# Fitting a minibinder to the strands of a bacterial DNA-binding protein

This site posed a problem of mixed chemistry. It was built mostly from β-strands, where aromatic and aliphatic side chains lay beside carboxylates and exposed backbone. A binder had to cover the nonpolar surface while supplying partners for the polar groups.

The target, a bacterial DNA-binding protein or possibly one domain of it: MVLTDKNNVIEALSALAEREKIPSATFFGIGFAGVATFGFYDFDDKVFIPKTYNNMELASLTGSIAWQNGKPSIHAHGTTTGADYVASGGHILDLEVGTGSIEITILRHEQKLERKIDPAIQANVLQVR

The starting 63-residue minibinder: LTEEEEEKLERTKRILKNAGAQSPPSGPKGMTKEKLFKFLQWLYDDDELVDKLYEALVEEYFN

Backbone model:
Amino acid sequence: MVLTDKNNVIEALSALAEREKIPSATFFGIGFAGVATFGFYDFDDKVFIPKTYNNMELASLTGSIAWQNGKPSIHAHGTTTGADYVASGGHILDLEVGTGSIEITILRHEQKLERKIDPAIQANVLQVR
Amino acid sequence: LTEEEEEKLERTKRILKNAGAQSPPSGPKGMTKEKLFKFLQWLYDDDELVDKLYEALVEEYFN
Repeated sequence: MVLTDKNNVIEALSALAEREKIPSATFFGIGFAGVATFGFYDFDDKVFIPKTYNNMELASLTGSIAWQNGKPSIHAHGTTTGADYVASGGHILDLEVGTGSIEITILRHEQKLERKIDPAIQANVLQVR
Repeated sequence: LTEEEEEKLERTKRILKNAGAQSPPSGPKGMTKEKLFKFLQWLYDDDELVDKLYEALVEEYFN
């Protein structure tokens, strides 16, 4: 899958999973991000602390496709670098292509996987059984 | 709101939705006005924009 022209990565992966009826998948990608928002989860306060970067190399993107409540559930982490080559990253809250492209390799799995909120940590956890 | 500000509003809603999907207290359903304002301050370094987005999101999430 190759995304360009302000395509949203999470939305595109969700649409693909629904259209192709992907039971579960692993994905990874590289490219150039127009906008990338990462989140750091504070387990004590149960809040994401967000940070947005603009016009960055996408040095890594990794994640999985599963299902929750009959809808695609996309979980992605990534790394961006700028002109100073300093890397930043983490959990992806939003990822949009700007100039250039993001190419994503998707490895489809046969087993349907689901995610459920673990009430002890208030976080969405992949269920393998 | 200008077109640019509306785009940032929609992006902020998407970010909050995705945060809530990963952890419900971080999303719209777990939001308080105090947490929302702090979240906007982390996202944007523009006090005028933060105030505008806060007012719009308070209207949408709290009535």

The binder's first helix faced target D94, E96 and L93, the following loop ran past target F48, and the second helix rested on target I49 and P50. All structures and binding outcomes here were predicted by a model rather than measured. Each variant was built on the best design so far, the incumbent, and replaced it only if it did better.

## Variant 1: A21E, Q22F

With A21E and Q22F, the interface was predicted to become stronger. Binder F22 kept the glutamine's contacts with target F48 and H91 and its backbone hydrogen bond to N124, and added packing against H75 and A123. Binder E21 made only the backbone bond that alanine had made. A ring among aromatic neighbours was the likelier source of the gain, although neither mutation was tested alone. This variant became the incumbent.

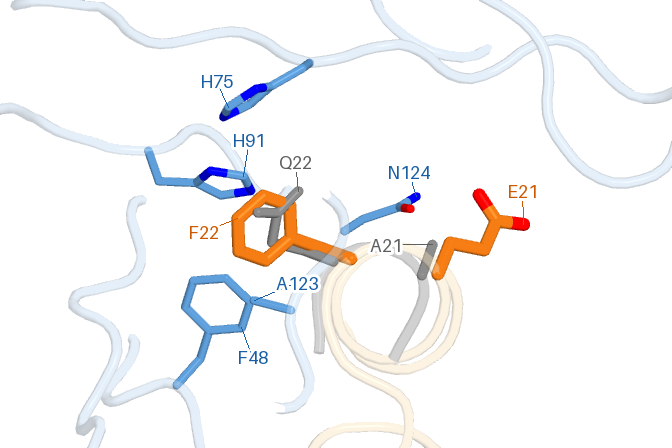
Q22F and A21E beside target F48, H75, H91, A123 and N124, with old side chains gray, new ones orange and target residues blue. Throughout, dashed lines are the polar contacts of just the one model drawn; the description keeps to bonds found in a majority of the models.

## Variant 2: R14Q, L43I

Modeling suggested that, upon R14Q and L43I, the binder lost much of its affinity. Binder R14 had formed salt bridges with target D94 and E96, whereas neutral glutamine only grazed target E11. Binder I43 still met target P50, so the missing charge seemed the more probable cause.

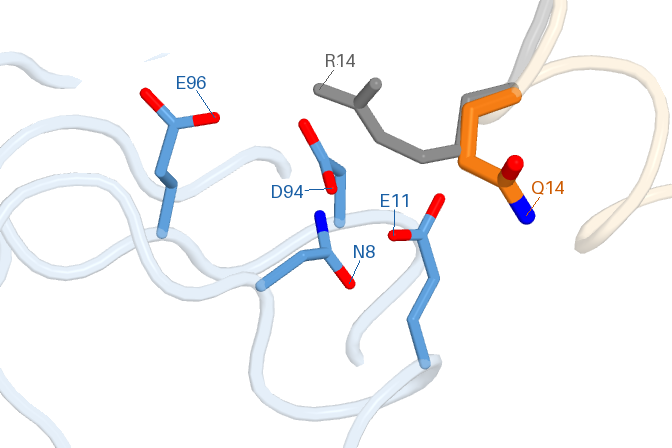
R14Q near target N8, E11, D94 and E96.

## Variant 3: D47K, E48K, A56V

D47K, E48K and A56V on the binder left predicted binding about level with the incumbent. All lay in the third helix and had no lasting contact with the target before or after, which probably explained why even charge reversals mattered little. They were not kept.

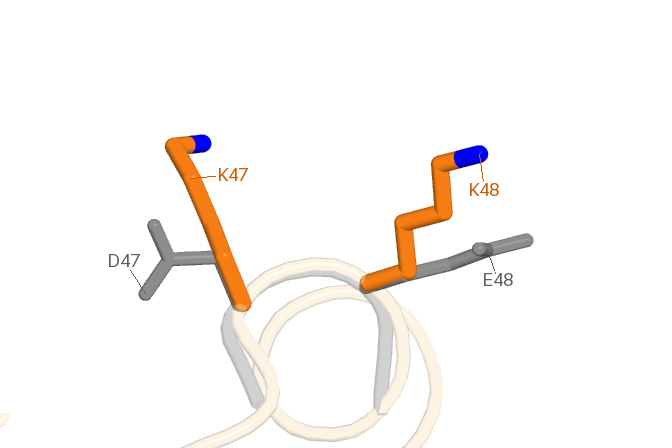
D47K and E48K, with no target residue close enough to draw.

## Variant 4: L1M, S23G, P25Q

Under L1M, S23G and P25Q, the computed interface became much stronger. Binder G23 gave up serine's hydrogen bonds to target Y41 and Q122, binder Q25 kept proline's contact with target K46 but not Q122, and residue 1 stayed off the interface. Elsewhere, binder R14, N18 and F22 gained packing on target D94, L93 and I74, respectively, while some other contacts lapsed. A more flexible loop may have let its neighbours settle better, but no single mutation could be credited. All three joined A21E and Q22F in the new incumbent.

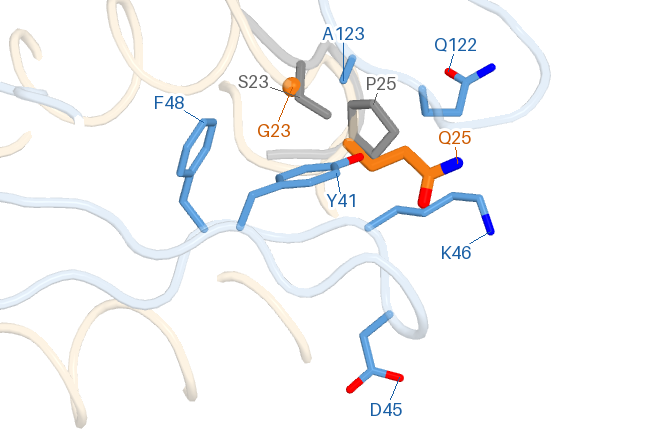
S23G and P25Q near target Y41, K46, F48 and Q122.

## Variant 5: E21K, F22M, W42Y

Upon E21K, F22M and W42Y, the binder was modelled to lose a great deal of affinity. Binder K21 kept the backbone bond to target N124, and binder Y42 still covered target I49 and P50. Methionine at 22 reached target F48, H75 and H91 but no longer I74 or R115, suggesting that a flexible chain filled the site less well than a ring.

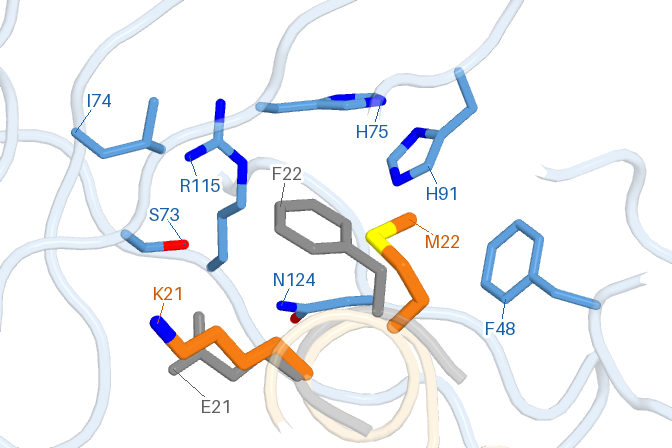
F22M and E21K near target F48, I74, H75, H91, R115 and N124.

## Variant 6: F22V, S26E

F22V and S26E sent predicted binding far below the incumbent. Short, branched valine held none of the ring's contacts. Binder S26 had lain against target V47 and F48 and hydrogen-bonded to the F48 backbone, while glutamate did neither. The binder shifted its pose, plausibly because both anchors had gone.

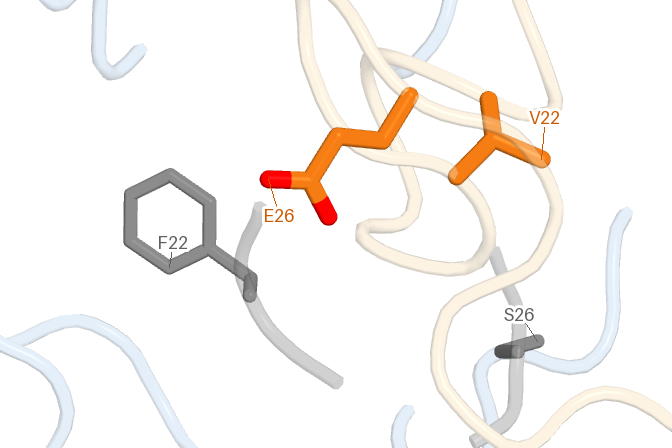
F22V and S26E, with the old binder overlaid on the new pose and no target residue close enough to draw.

## Variant 7: F22N, P24M, S26P

With F22N, P24M and S26P, the interface was expected to be much weaker. Binder N22 touched only target F48 and A123, and binder residue 24 moved from target I117 to V47 and F48. Proline at 26, which has neither a hydroxyl nor a backbone NH to donate, lost the bond to target F48.

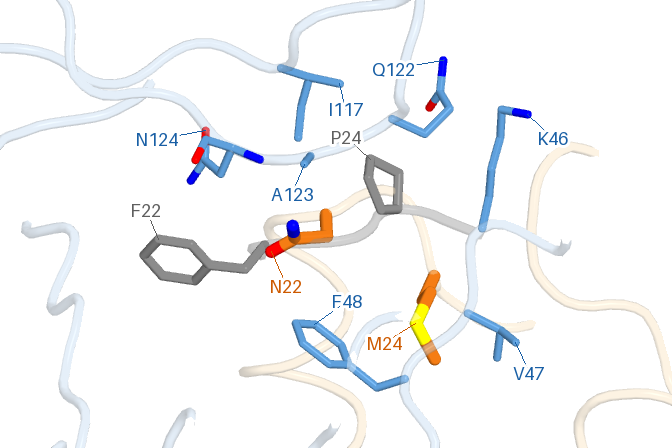
F22N and P24M near target V47, F48, I117, A123 and N124.

## Variant 8: E7L, E21Y, S26T

Modeling indicated that E7L, E21Y and S26T cost the binder much of its affinity. Binder residue 7 lost only a glancing contact with target K6. In a shifted pose, binder Y21 left target N124 for V47 and the F48 backbone, and binder F22 came off target F48 and I74. Threonine at 26 lost serine's contacts despite keeping a hydroxyl, perhaps as a result of the shift.

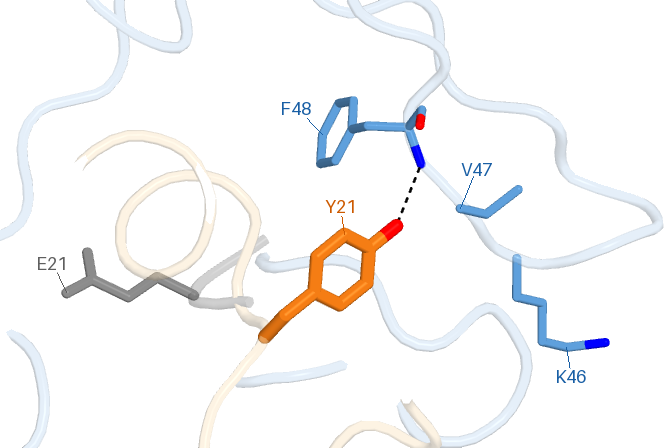
E21Y near target K46, V47 and F48, with the old binder overlaid on the new pose.

## Variant 9: F22S, P24S, S26P

For F22S, P24S and S26P, computed binding was sharply down. Binder S22 hydrogen-bonded to target H91, and binder S24 exchanged target I117 for bonds to Y41 and Q122. These polar gains apparently could not repay the loss of most of the ring's packing and of binder S26's hold on target F48.

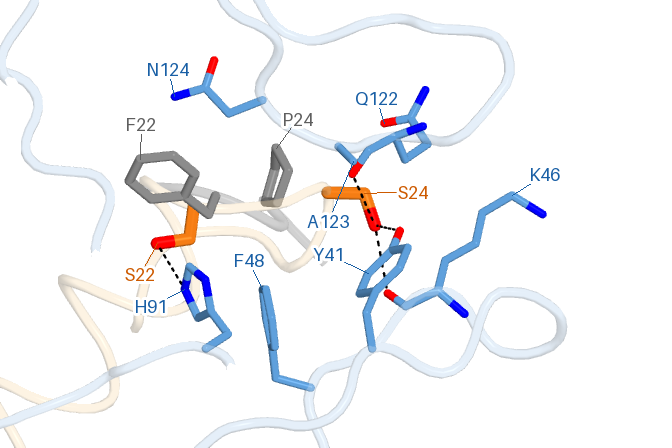
F22S and P24S near target Y41, F48, H91, Q122 and N124.

## Variant 10: I15F, E21D

Under I15F and E21D, the predicted interface weakened greatly. Binder I15 had fitted against target T37, L93 and D94. Phenylalanine lost L93, and binder R11 and R14 lost packing on target V35 and D94, as though the ring were too bulky. Binder D21 kept the backbone bond to target N124.

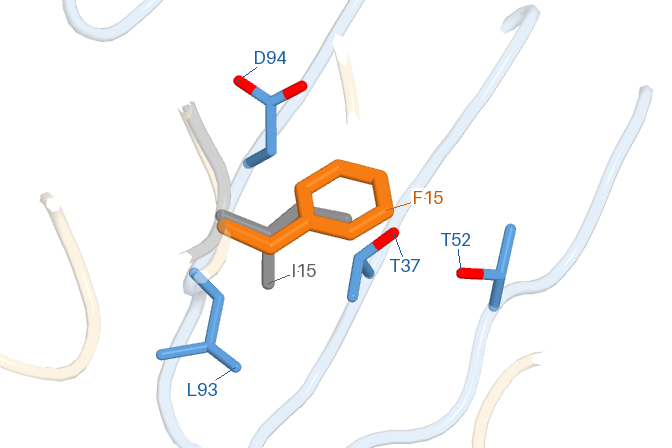
I15F near target T37, T52, L93 and D94.

## Variant 11: R11S, F22L, Q25R

Upon R11S, F22L and Q25R, the binder's modelled affinity fell steeply. Serine at 11 gave up the salt bridges to target D94 and E96 and the packing on V35. Leucine at 22 packed only on target F48 and H75. Binder R25 added target Q122 to its K46 contact, seemingly too little compensation.

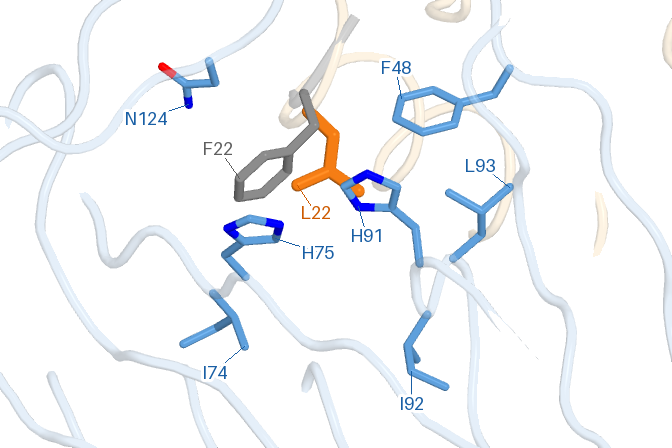
F22L near target F48, I74, H75, H91 and N124.

## Variant 12: I15Y, E21V, Q25T

I15Y, E21V and Q25T put predicted binding far under the incumbent. Binder Y15 kept isoleucine's partners and hydrogen-bonded to target T37, binder V21 added target H75, and binder T25 traded target K46 for Y41 and Q122. These contacts did not readily explain the drop. As with I15F, however, binder R11 and R14 lost packing, again hinting at crowding.

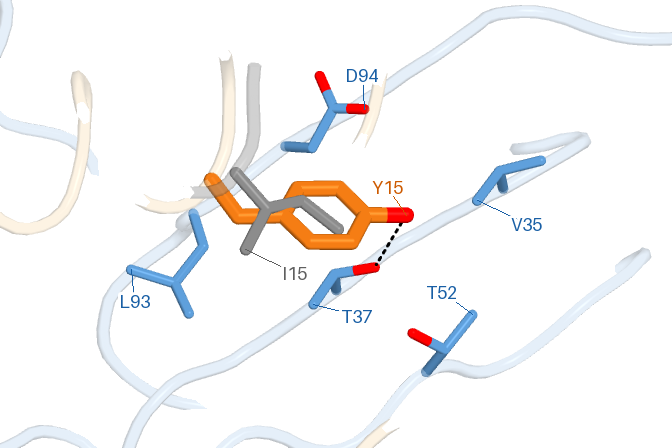
I15Y near target V35, T37, L93 and D94.

## Variant 13: E6K, F22S, S26P

With E6K, F22S and S26P, the computed interface became far weaker. Binder residue 6 stayed clear of the target. Binder S22 again bonded to target H91 but lost the backbone link to N124, and binder P26 made no stable contact. Keeping binder P24 this time did not rescue the pair.

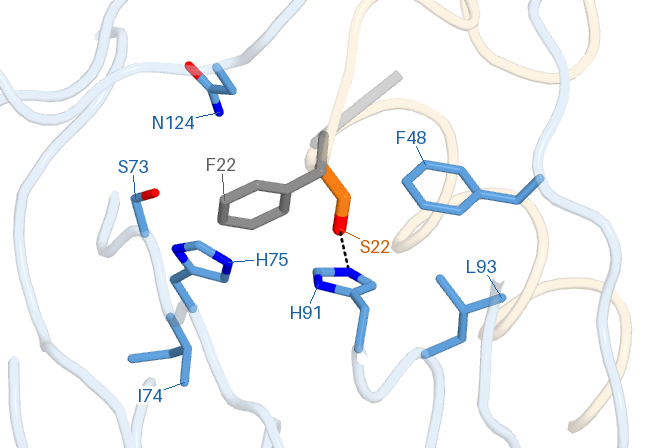
F22S near target F48, I74, H75, H91 and N124.

## Variant 14: E7N, A19R

Modeling suggested a large loss of affinity upon E7N and A19R. No reliable pose emerged, so new contacts could not be read. Binder A19 had sat lightly against target F48 and L93, a nonpolar spot that may not have accommodated a long, charged side chain.

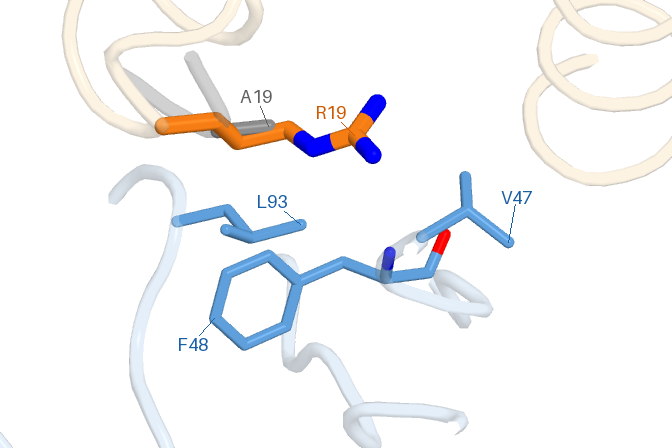
A19R near target V47, F48 and L93.

## Variant 15: R14L, N18W, P24V

With R14L, N18W and P24V on the binder, predicted binding was far down. Leucine at 14, like glutamine earlier, lost the salt bridges to target D94 and E96. Binder W18 spread over target N8, I10, E11 and D94 but lost asparagine's bond to the L93 backbone. Binder V24 kept target I117 and added Q122. Extra packing apparently did not replace the polar pairings.

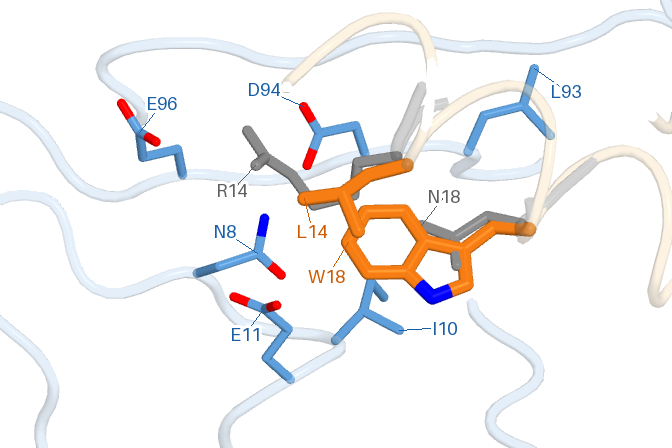
N18W and R14L near target N8, I10, E11, L93, D94 and E96.

## Variant 16: F22S, P24V, W42T

Under F22S, P24V and W42T, the interface was predicted to be much weaker. Binder S22 again offered a bond to target H91 in place of broad packing, and binder V24 added a backbone bond to target Q122. Threonine at 42 lost target I49, and binder F39 lost target F48, so thinner nonpolar cover was a likely cause.

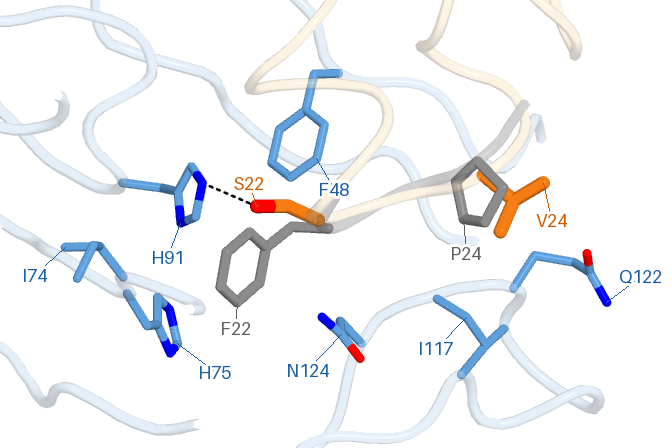
F22S and P24V near target F48, H75, H91, I117, Q122 and N124.

## Variant 17: E21F, F22L, P24H

Upon E21F, F22L and P24H, the binder lost much of its computed affinity. The pose shifted, and binder L22 and H24 held no lasting contacts. Binder F21 left target N124 for V47, as tyrosine had, suggesting that a ring at 21 favored a different placement.

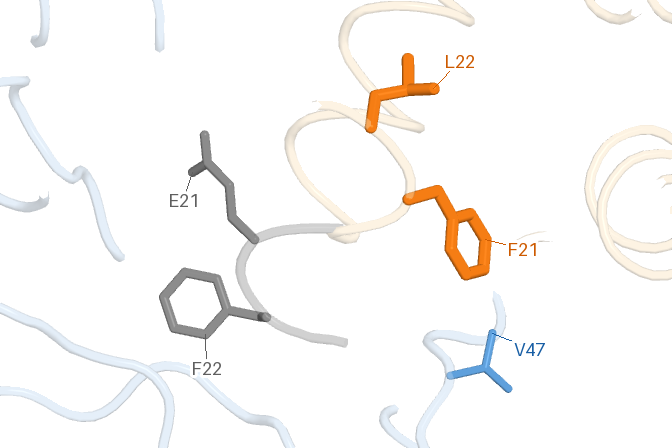
F22L and E21F with target V47, the old binder overlaid on the new pose.

## Variant 18: R11K, E21R

R11K and E21R left predicted binding far below the incumbent. Binder K11 paired with target E96 but lost D94 and V35, perhaps because lysine cannot span partners as a guanidinium group can. Binder R21 kept its bond to target N124 and reached the P72 backbone, while binder F22 lost target I74, H75 and H91. Either mutation could have been responsible.

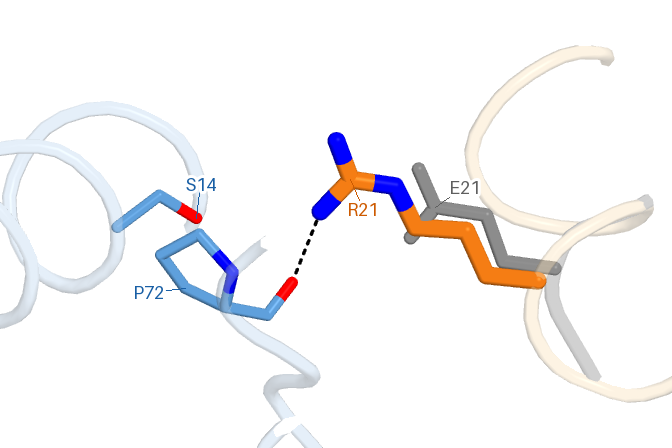
E21R near target S14 and P72.

## Variant 19: N18F, L43F

With N18F and L43F, the modelled interface became far weaker. The binder could not be placed with confidence, so the cause remained uncertain. Phenylalanine's side chain could not have made binder N18's bond to the target L93 backbone, and it added bulk where binder L43 had met target P50.

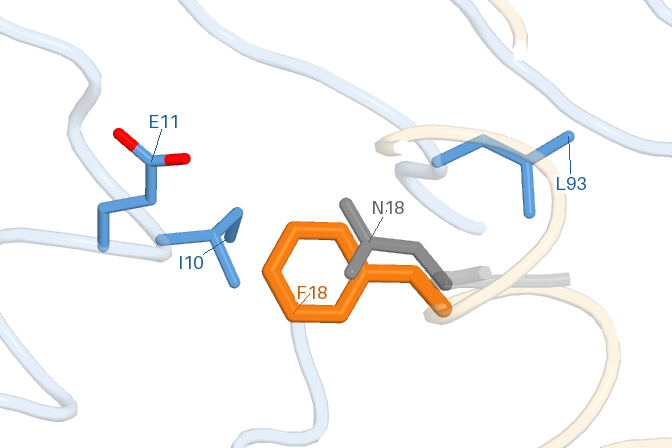
N18F near target I10, E11 and L93.

## What this target wants from a binder

Variant 4 was best overall, with a confidently modelled interface and predicted binding far above the start. It carried L1M, A21E, Q22F, S23G and P25Q.

Final sequence: MTEEEEEKLERTKRILKNAGEFGPQSGPKGMTKEKLFKFLQWLYDDDELVDKLYEALVEEYFN

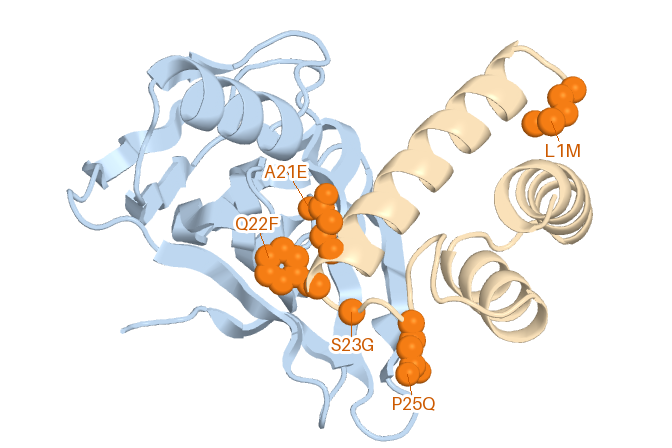
The final complex, with the target pale blue, the binder pale orange and side chains differing from the start as orange spheres.

Because mutations always came in groups, preferences at single positions remained inferences. The predictions favored phenylalanine at binder position 22, among target F48, I74, H75 and H91, with its backbone bonded to N124. They favored arginines at 11 and 14 against target D94 and E96, and a compact isoleucine at 15. Small polar side chains suited the target's exposed backbone, asparagine at 18 for L93 and serine at 26 for F48. The favored loop combined G23, P24 and Q25, and the second helix covered target F48, I49 and P50 with nonpolar F39, W42 and L43.

The predictions disfavored variants that replaced the ring at 22, either arginine or the serine at 26, and those that put rings at 15, 18 or 21 or arginine at 19. Changing the third helix, away from the target, brought no predicted gain, and new contacts generally did not make up for disturbing these anchors.